# A nanobody against an archaeal LpdD-like protein

A histidine sat on a loop just past the end of a helix, offering both a ring to lie against and nitrogens for hydrogen bonding. It belonged to our target, an LpdD-like chaperone-like domain-containing protein from a Thorarchaeota archaeon.

The target sequence: MKLEREYRSRKITLEARWIGDDFATTIYGGDAAHIGGVSIATVSESKHRGVPTVSVSTVSVPGHKEFVLSAPLAERICRRTHCTVTLMLGVHFDDATSGDIDAVSSLLEDLVSEMLSKMPTKNG

The starting nanobody: QVQLVESGGGLVQVGGSLRLSCVVSGSDFSSYNAGWYRQAPGKRREMVADISVWGNALYAGSVKGRFTISRDNAKKTSYLQMNNVKPEDTGVYYCRLDNRDEYWGQGTQVTVSS

The two are predicted to dock like this:
């Protein structure tokens, strides 16, 4: 699956695929695409109650801001799908203002919403 | 404007079965996770089951293997099939829709009798 958006005349691309029963998503673009952060989210049982919970782990490349967003987005995908998921996030805009960061954050959430509304094929 | 209406509650014998339904109006049901929670007198509301937008189900440990959650997006309905019920399953059962927004039904009583 591949979805696109534009912001400030730059493309932001979401790509997603099944890895067995797990789900892998990458979001990249802007002025320079790169790897900024990777989060993995999974459902596990609570030690004390046997209640399903979501756990998130994140690895960031130093000096890249987008890693802050990969964890909440990965958690959202996991909660909405009940799949183990990865999210690589690598969106960069030069001289980004706080308004740009807010706009891009909303755009990323919209991309994830569109992905979730579609049933990706398991072979991809 | 979003409305969730539970039905199918009532009295059921220990070891028996009961099927709950939650009919949804005023929303795009297919974009929500659909869940069932329950509350016994004097206790907190607890998760029972949840089915994702992609149809993957999760269960509380206390009901796993006995209860089954399902959804029918065309009918905007979620179901909870309760099998081999126990006295501790007694309580008010609430359906829940979850997206960024959260909606609850009014609840339906389930009473397990010996």
């Amino acid at each position: 699956m591949k979805l696109e958006r534009e912001y400030r005349s730059r493309k932001i691309t979401l790509e997603a695929r099944w890895i067995g029963d797990d789900f892998a998503t990458t979001i990249y673009g802007g002025d320079a695409a790169h790897i900024g952060g990777v989060s993995i989210a999974t459902v596990s049982e609570s030690k004390h109650r046997g209640v399903p919970t979501v756990s998130v782990s994140t690895v960031s490349v130093p000096g890249h801001k987008e890693f802050v967003l990969s964890a909440p987005l990965a958690e959202r995908i996991c909660r909405r799908t009940h799949c183990t998921v990865t999210l690589m996030l690598g969106v960069h805009f030069d001289d980004a203002t706080s308004g740009d960061i807010d706009a891009v954050s909303s755009l990323l959430e919209d991309l994830v919403s569109e992905m979730l509304s579609k049933m990706p094929t398991k072979n991809g | 404007q979003v409305q969730l209406v539970e039905s199918g509650g009532g009295l059921v014998q220990v070891g028996g079965s009961l099927r709950l339904s939650c009919v949804v109006s005023g929303s795009d049901f297919s974009s929500y996770n659909a869940g069932w929670y329950r509350q016994a007198p004097g206790k907190r509301r607890e998760m029972v089951a949840d089915i994702s937008v992609w149809g993957n189900a999760l269960y509380a440990g206390s009901v796993k293997g006995r209860f089954t959650i399902s959804r029918d997006n065309a009918k905007k309905t979620s179901y909870l099939q309760m099998n081999n019920v126990k006295p501790e399953d007694t309580g008010v059962y609430y359906c829940r829709l979850d997206n960024r927004d959260e909606y609850w039904g009014q609840g339906t009583q389930v009473t397990v009798s010996s």

All structures and binding effects here were computed, and none has been checked by experiment. Numbering runs sequentially along each chain, without an antibody scheme.

That histidine was the target's His82, and the nanobody met it mainly through CDR2. Each mutant of the nanobody was built on, and compared with, the best design so far, the incumbent.

## W54F

We began in CDR2, where Trp54 lay against the target's Trp18, Phe23, Thr81, Cys83, Leu116 and Met119 and hydrogen-bonded to the Leu116 backbone. Phenylalanine was predicted to weaken binding. The pose shifted, and the ring kept Thr81 and Met119 but moved toward Pro120 and Thr121. Losing the hydrogen bond and loosening the hold on His82 may explain the cost.

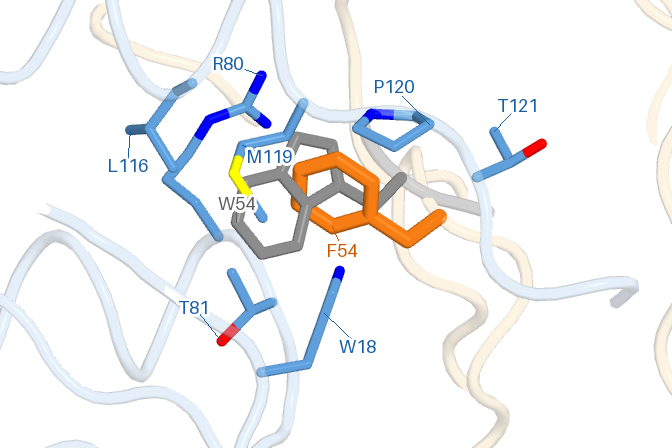
W54F near the target's Trp18, Leu116 and Met119, with the old side chain gray, the new one orange and target residues blue. The close-ups each come from a single predicted structure, whose polar contacts are dashed; only those that persist from model to model count as bonds in the text.

## A57T

Ala57 of CDR2 only grazed the target's His82. Threonine left predicted binding essentially unchanged and found no steady contact, suggesting a peripheral position. The starting design stayed.

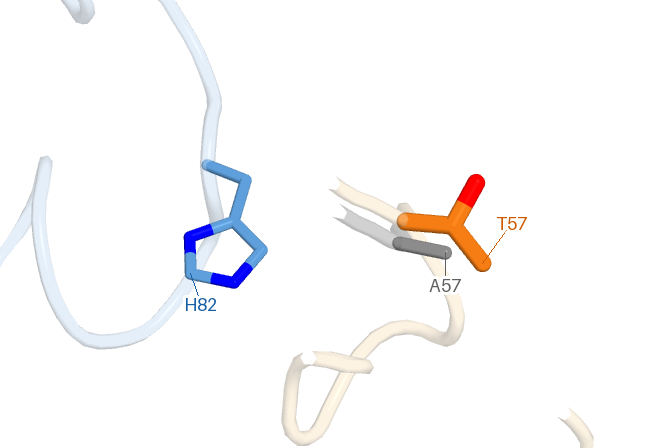
A57T beside the target's His82.

## N33Q+L58Q

Asn33 of CDR1 hydrogen-bonded to the target's Arg79 backbone and leaned on Arg80, while Leu58 of CDR2 covered its Val43, Pro52 and His82. The double mutant was predicted to weaken binding greatly, and no reliable pose emerged. Either a longer amide at 33 or a polar group on that largely nonpolar patch could have been responsible.

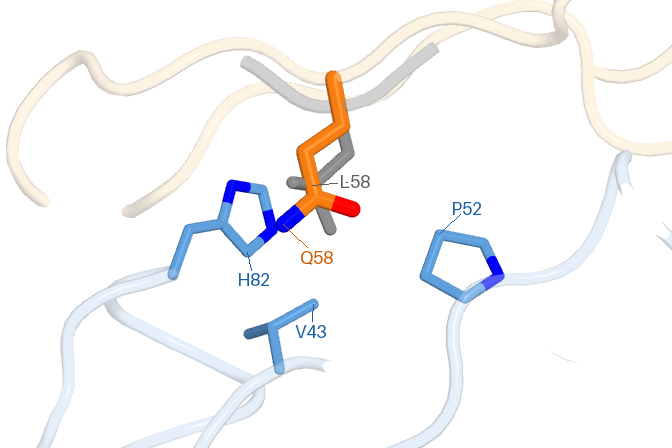
L58Q with the target's Val43, Pro52 and His82.

## I51T+L58E

Next, Leu58 changed along with Ile51, a CDR2 residue that brushed the target's His82. This pair was predicted to weaken binding severely, leaving the placement uncertain. Burying a charge against valine and proline is probably costly, though the threonine may have contributed.

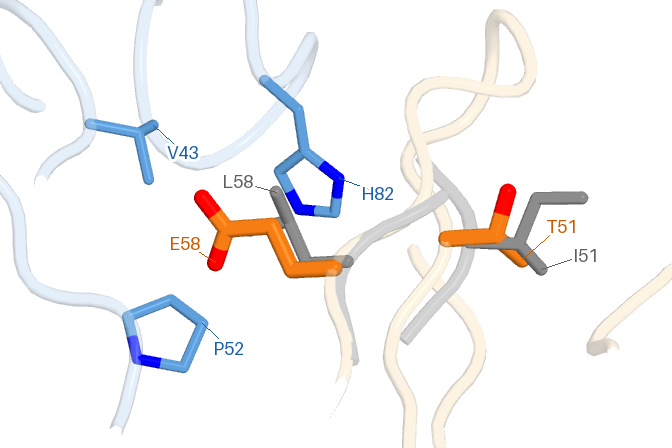
I51T+L58E overlaid on the earlier pose, near the target's Val43, Pro52 and His82.

## L58F

What about changing Leu58 alone, on that same patch? Phenylalanine was predicted to weaken binding sharply. It kept the target's Pro52 but traded Val43 and His82 for Ser44 and Glu45. Being hydrophobic was evidently not enough; leucine's shape seemed to matter.

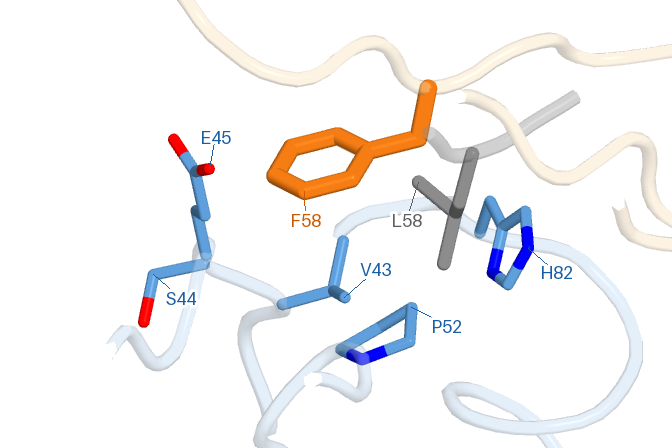
L58F among the target's Val43, Ser44, Glu45, Pro52 and His82.

## V53Y+N99S

Val53 of CDR2 and Asn99 of CDR3 both rested on the target's Arg80, with Val53 also bonding to it backbone to backbone. Together these mutations were predicted to strengthen binding, and the mutant became the incumbent. Tyr53 stayed on Arg80 and hydrogen-bonded to the target's Leu116 backbone, while Ser99 hardly reached Arg80. The tyrosine's reach was a plausible benefit, but neither mutation was tested alone.

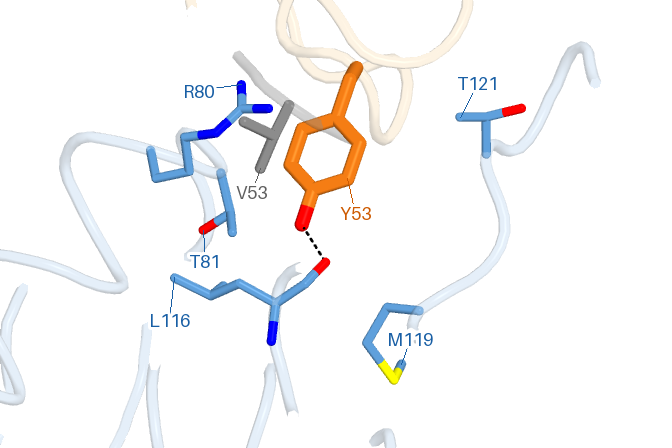
V53Y with the target's Arg80, Leu116 and Met119.

## Y53P+W54F

Tyr53 now spanned the target's Arg80 and Leu116, and Trp54 still lay among Trp18, Met119 and their neighbors. Replacing both was predicted to weaken binding substantially. Pro53 merely skimmed Arg80 and Thr121, although Phe54 retained much of the packing and gained a backbone bond to the target's Lys122. Proline lacks tyrosine's reach and restricts the backbone, so it may have added to phenylalanine's earlier penalty.

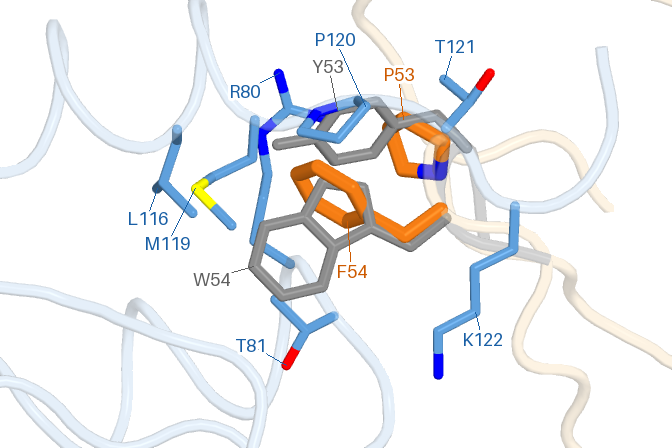
Y53P+W54F near the target's Arg80, Leu116, Met119 and Lys122.

## W54I

We returned to Trp54, against the target's Trp18, Phe23, Thr81, Cys83, Leu116 and Met119. Isoleucine was predicted to strengthen binding and was carried forward. It kept Trp18, Thr81 and Met119, added Pro120 and Thr121, and formed a backbone bond with Lys122, to which the nanobody's Asn56 also bonded. Perhaps a compact, branched side chain let the target's C-terminal tail settle more comfortably than a ring did.

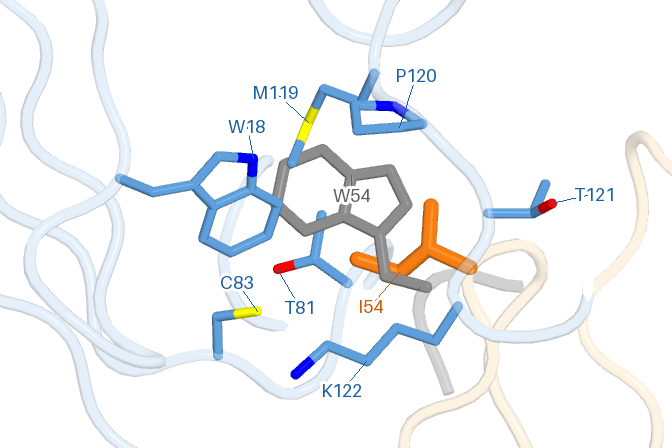
W54I with the target's Trp18, Thr81, Met119, Pro120 and Lys122.

## S52R+Y59V

In CDR2, Ser52 hydrogen-bonded to the target's Thr81 backbone and nestled against Thr81 and His82; Tyr59 barely met the target's Gly50 and Pro52. These mutations were predicted to weaken binding drastically, with no dependable complex. Arginine probably overfilled the serine's space, although the valine could have mattered too.

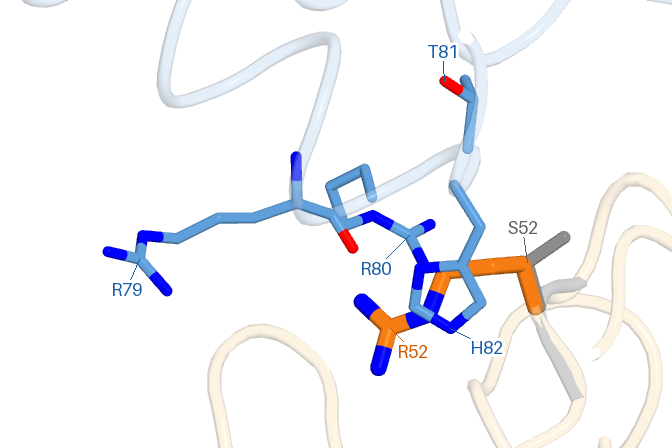
S52R overlaid on the earlier pose, beside the target's Arg80, Thr81 and His82.

## I51Q+N56W

Ile51 still brushed the target's His82, while Asn56 of CDR2 touched that ring and hydrogen-bonded to the Thr81 backbone and Lys122. The mutant was predicted to weaken binding by a wide margin. Gln51 stayed marginal, and Trp56 lay against the target's Trp18, Asp21, Cys83 and Lys122 without those hydrogen bonds. The new packing may have been poor compensation, or losing isoleucine may have unsettled the loop.

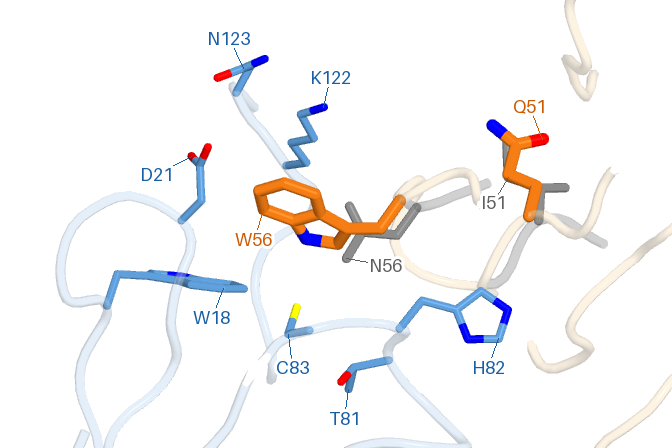
I51Q+N56W near the target's Trp18, Asp21, His82, Cys83 and Lys122.

## D50N+L58Y

Asp50 of CDR2 hydrogen-bonded to the target's His82, and Leu58 covered Val43, Pro52 and His82. Changing both was predicted to weaken binding greatly, and the pose could not be trusted. Another ring at 58 echoed L58F, so we could not pin the loss on removing the charge.

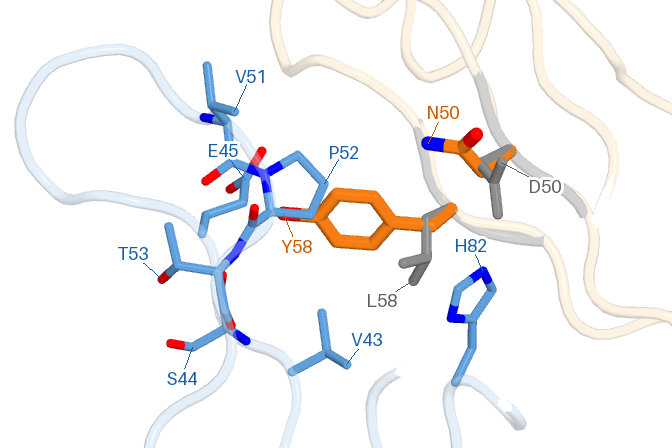
D50N+L58Y overlaid on the earlier pose, with the target's Val43, Pro52 and His82.

## S52N

Here Ser52, tucked against the target's Thr81 and His82, changed by itself. Asparagine was predicted to weaken binding severely and gave no convincing pose. Even a modestly larger polar group apparently could not reproduce the hydroxyl's fit.

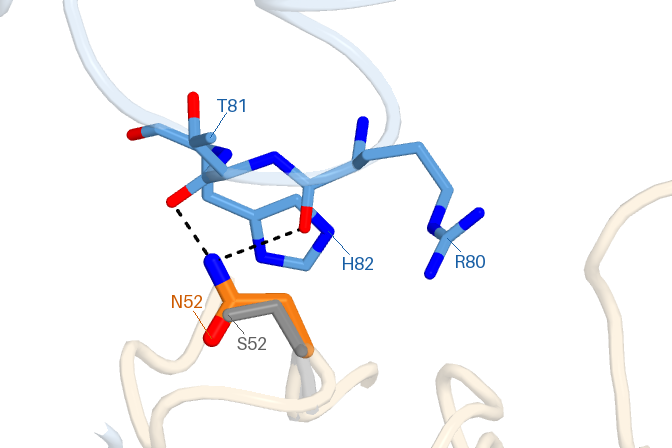
S52N beside the target's Arg80, Thr81 and His82.

## D50S+N56L

This mutant altered Asp50, bonded to the target's His82, and Asn56, bonded to its Thr81 and Lys122. It was predicted to weaken binding. Ser50 preserved the His82 bond, while Leu56 touched His82, Cys83 and Lys122 without any polar partner. The cost could have come from those missing bonds or from the lost charge at 50.

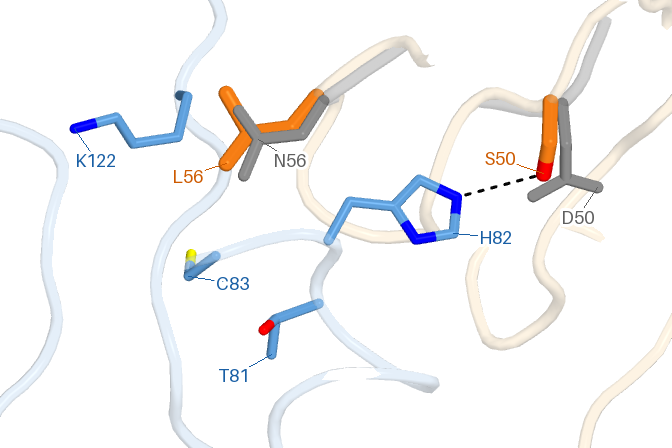
D50S+N56L with the target's Thr81, His82, Cys83 and Lys122.

## N33F

By now Asn33 hydrogen-bonded to the target's Arg79 backbone and to Arg80. Phenylalanine was predicted to weaken binding sharply, and the nanobody found no well-defined position. A bulky ring unable to make those bonds was presumably ill suited to the helix end.

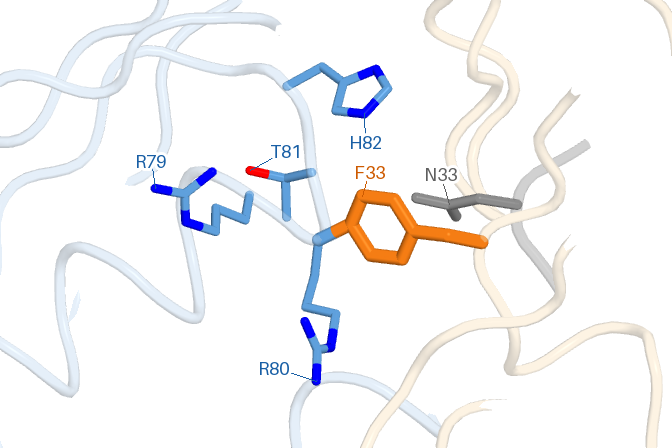
N33F near the target's Arg79, Arg80, Thr81 and His82.

## I54V+N56R

Ile54 sat among the target's Trp18, Thr81 and tail residues Met119 to Lys122, while Asn56 touched His82 and bonded to Thr81 and Lys122. The pair was predicted to strengthen binding and became the incumbent. Val54 kept only Thr81 and Met119. Arg56 lay along His82 and Cys83 and formed a salt bridge with the target's Asp21. That bridge may have repaid the lost hydrogen bonds as tryptophan and leucine could not, though valine's share remained unknown.

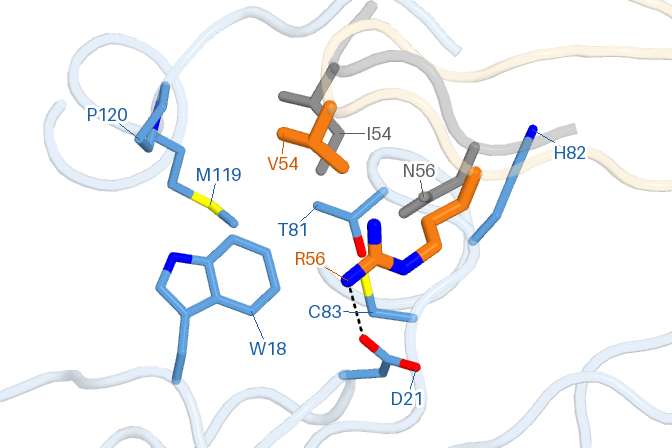
I54V+N56R with the target's Asp21, Thr81, His82, Cys83 and Met119.

## S52G+Y59R

Ser52 still held the target's Thr81 backbone, and Tyr59 only grazed its Pro52. Mutating both was predicted to weaken binding drastically, with no credible pose. Glycine removed the hydroxyl and added flexibility, which suggested that smallness alone was insufficient, although arginine may have shared the blame.

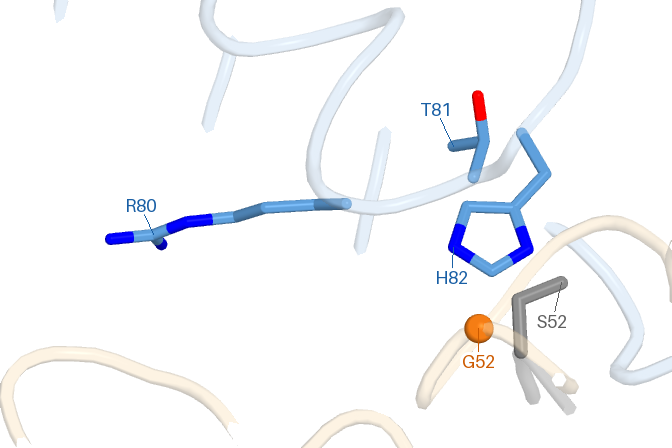
S52G beside the target's Arg80, Thr81 and His82.

## Y53V+G55W

Tyr53 lay on the target's Arg80 and Met119 and bonded to the Leu116 and Lys122 backbones; Gly55 of CDR2 skimmed Lys122 through Gly124. This mutant was predicted to weaken binding markedly. The pose shifted, Val53 retained only Arg80, and Trp55 met the target's Thr121. Lost tyrosine contacts, crowding of the tail, or both could account for it.

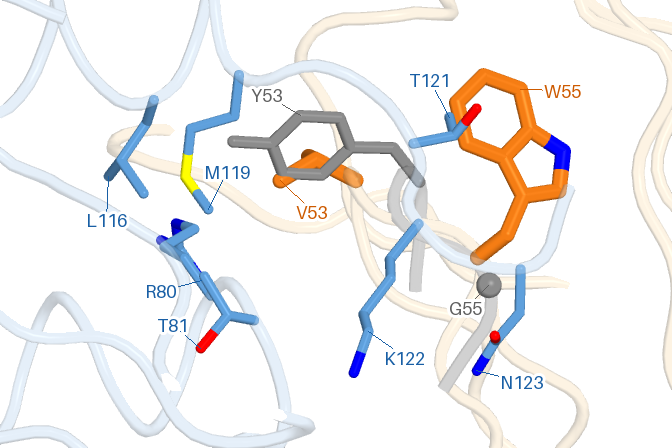
Y53V+G55W near the target's Arg80, Leu116, Met119, Thr121 and Lys122.

## The design and its target

The best design carried V53Y+W54V+N56R+N99S. Its modeled interface was confident, and it was predicted to bind far more strongly than the start.

Its sequence: QVQLVESGGGLVQVGGSLRLSCVVSGSDFSSYNAGWYRQAPGKRREMVADISYVGRALYAGSVKGRFTISRDNAKKTSYLQMNNVKPEDTGVYYCRLDSRDEYWGQGTQVTVSS

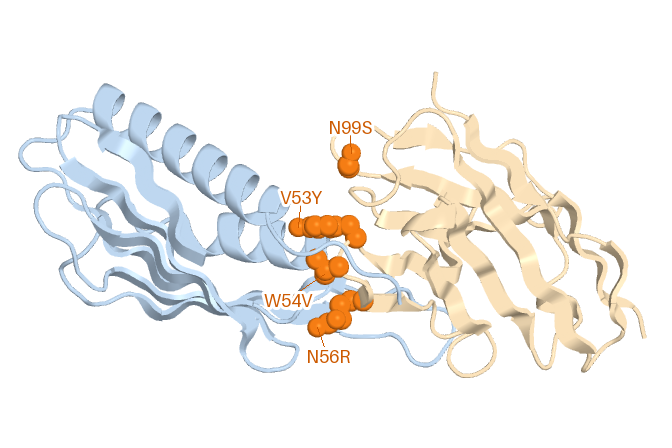
The final complex, with the target pale blue, the nanobody pale orange and side chains differing from the start as orange spheres.

So what did this target want? The predictions favored small polar side chains along its Arg80, Thr81 and His82: the nanobody's Asn33, Ser52 and, less certainly, Asp50. They favored leucine at 58 over the target's Val43, Pro52 and His82. The gains came with tyrosine at 53 reaching from Arg80 to Leu116, a compact branched hydrophobe at 54 against Thr81 and Met119, and arginine at 56 facing Asp21. Of these, only isoleucine at 54 was shown to help on its own.

The predictions argued against replacing Ser52, enlarging Asn33, putting rings or polar groups at 58, and using phenylalanine at 54. From paired mutants alone, they also cautioned against giving up Tyr53, adding bulk at 55 and placing hydrophobic residues at 56.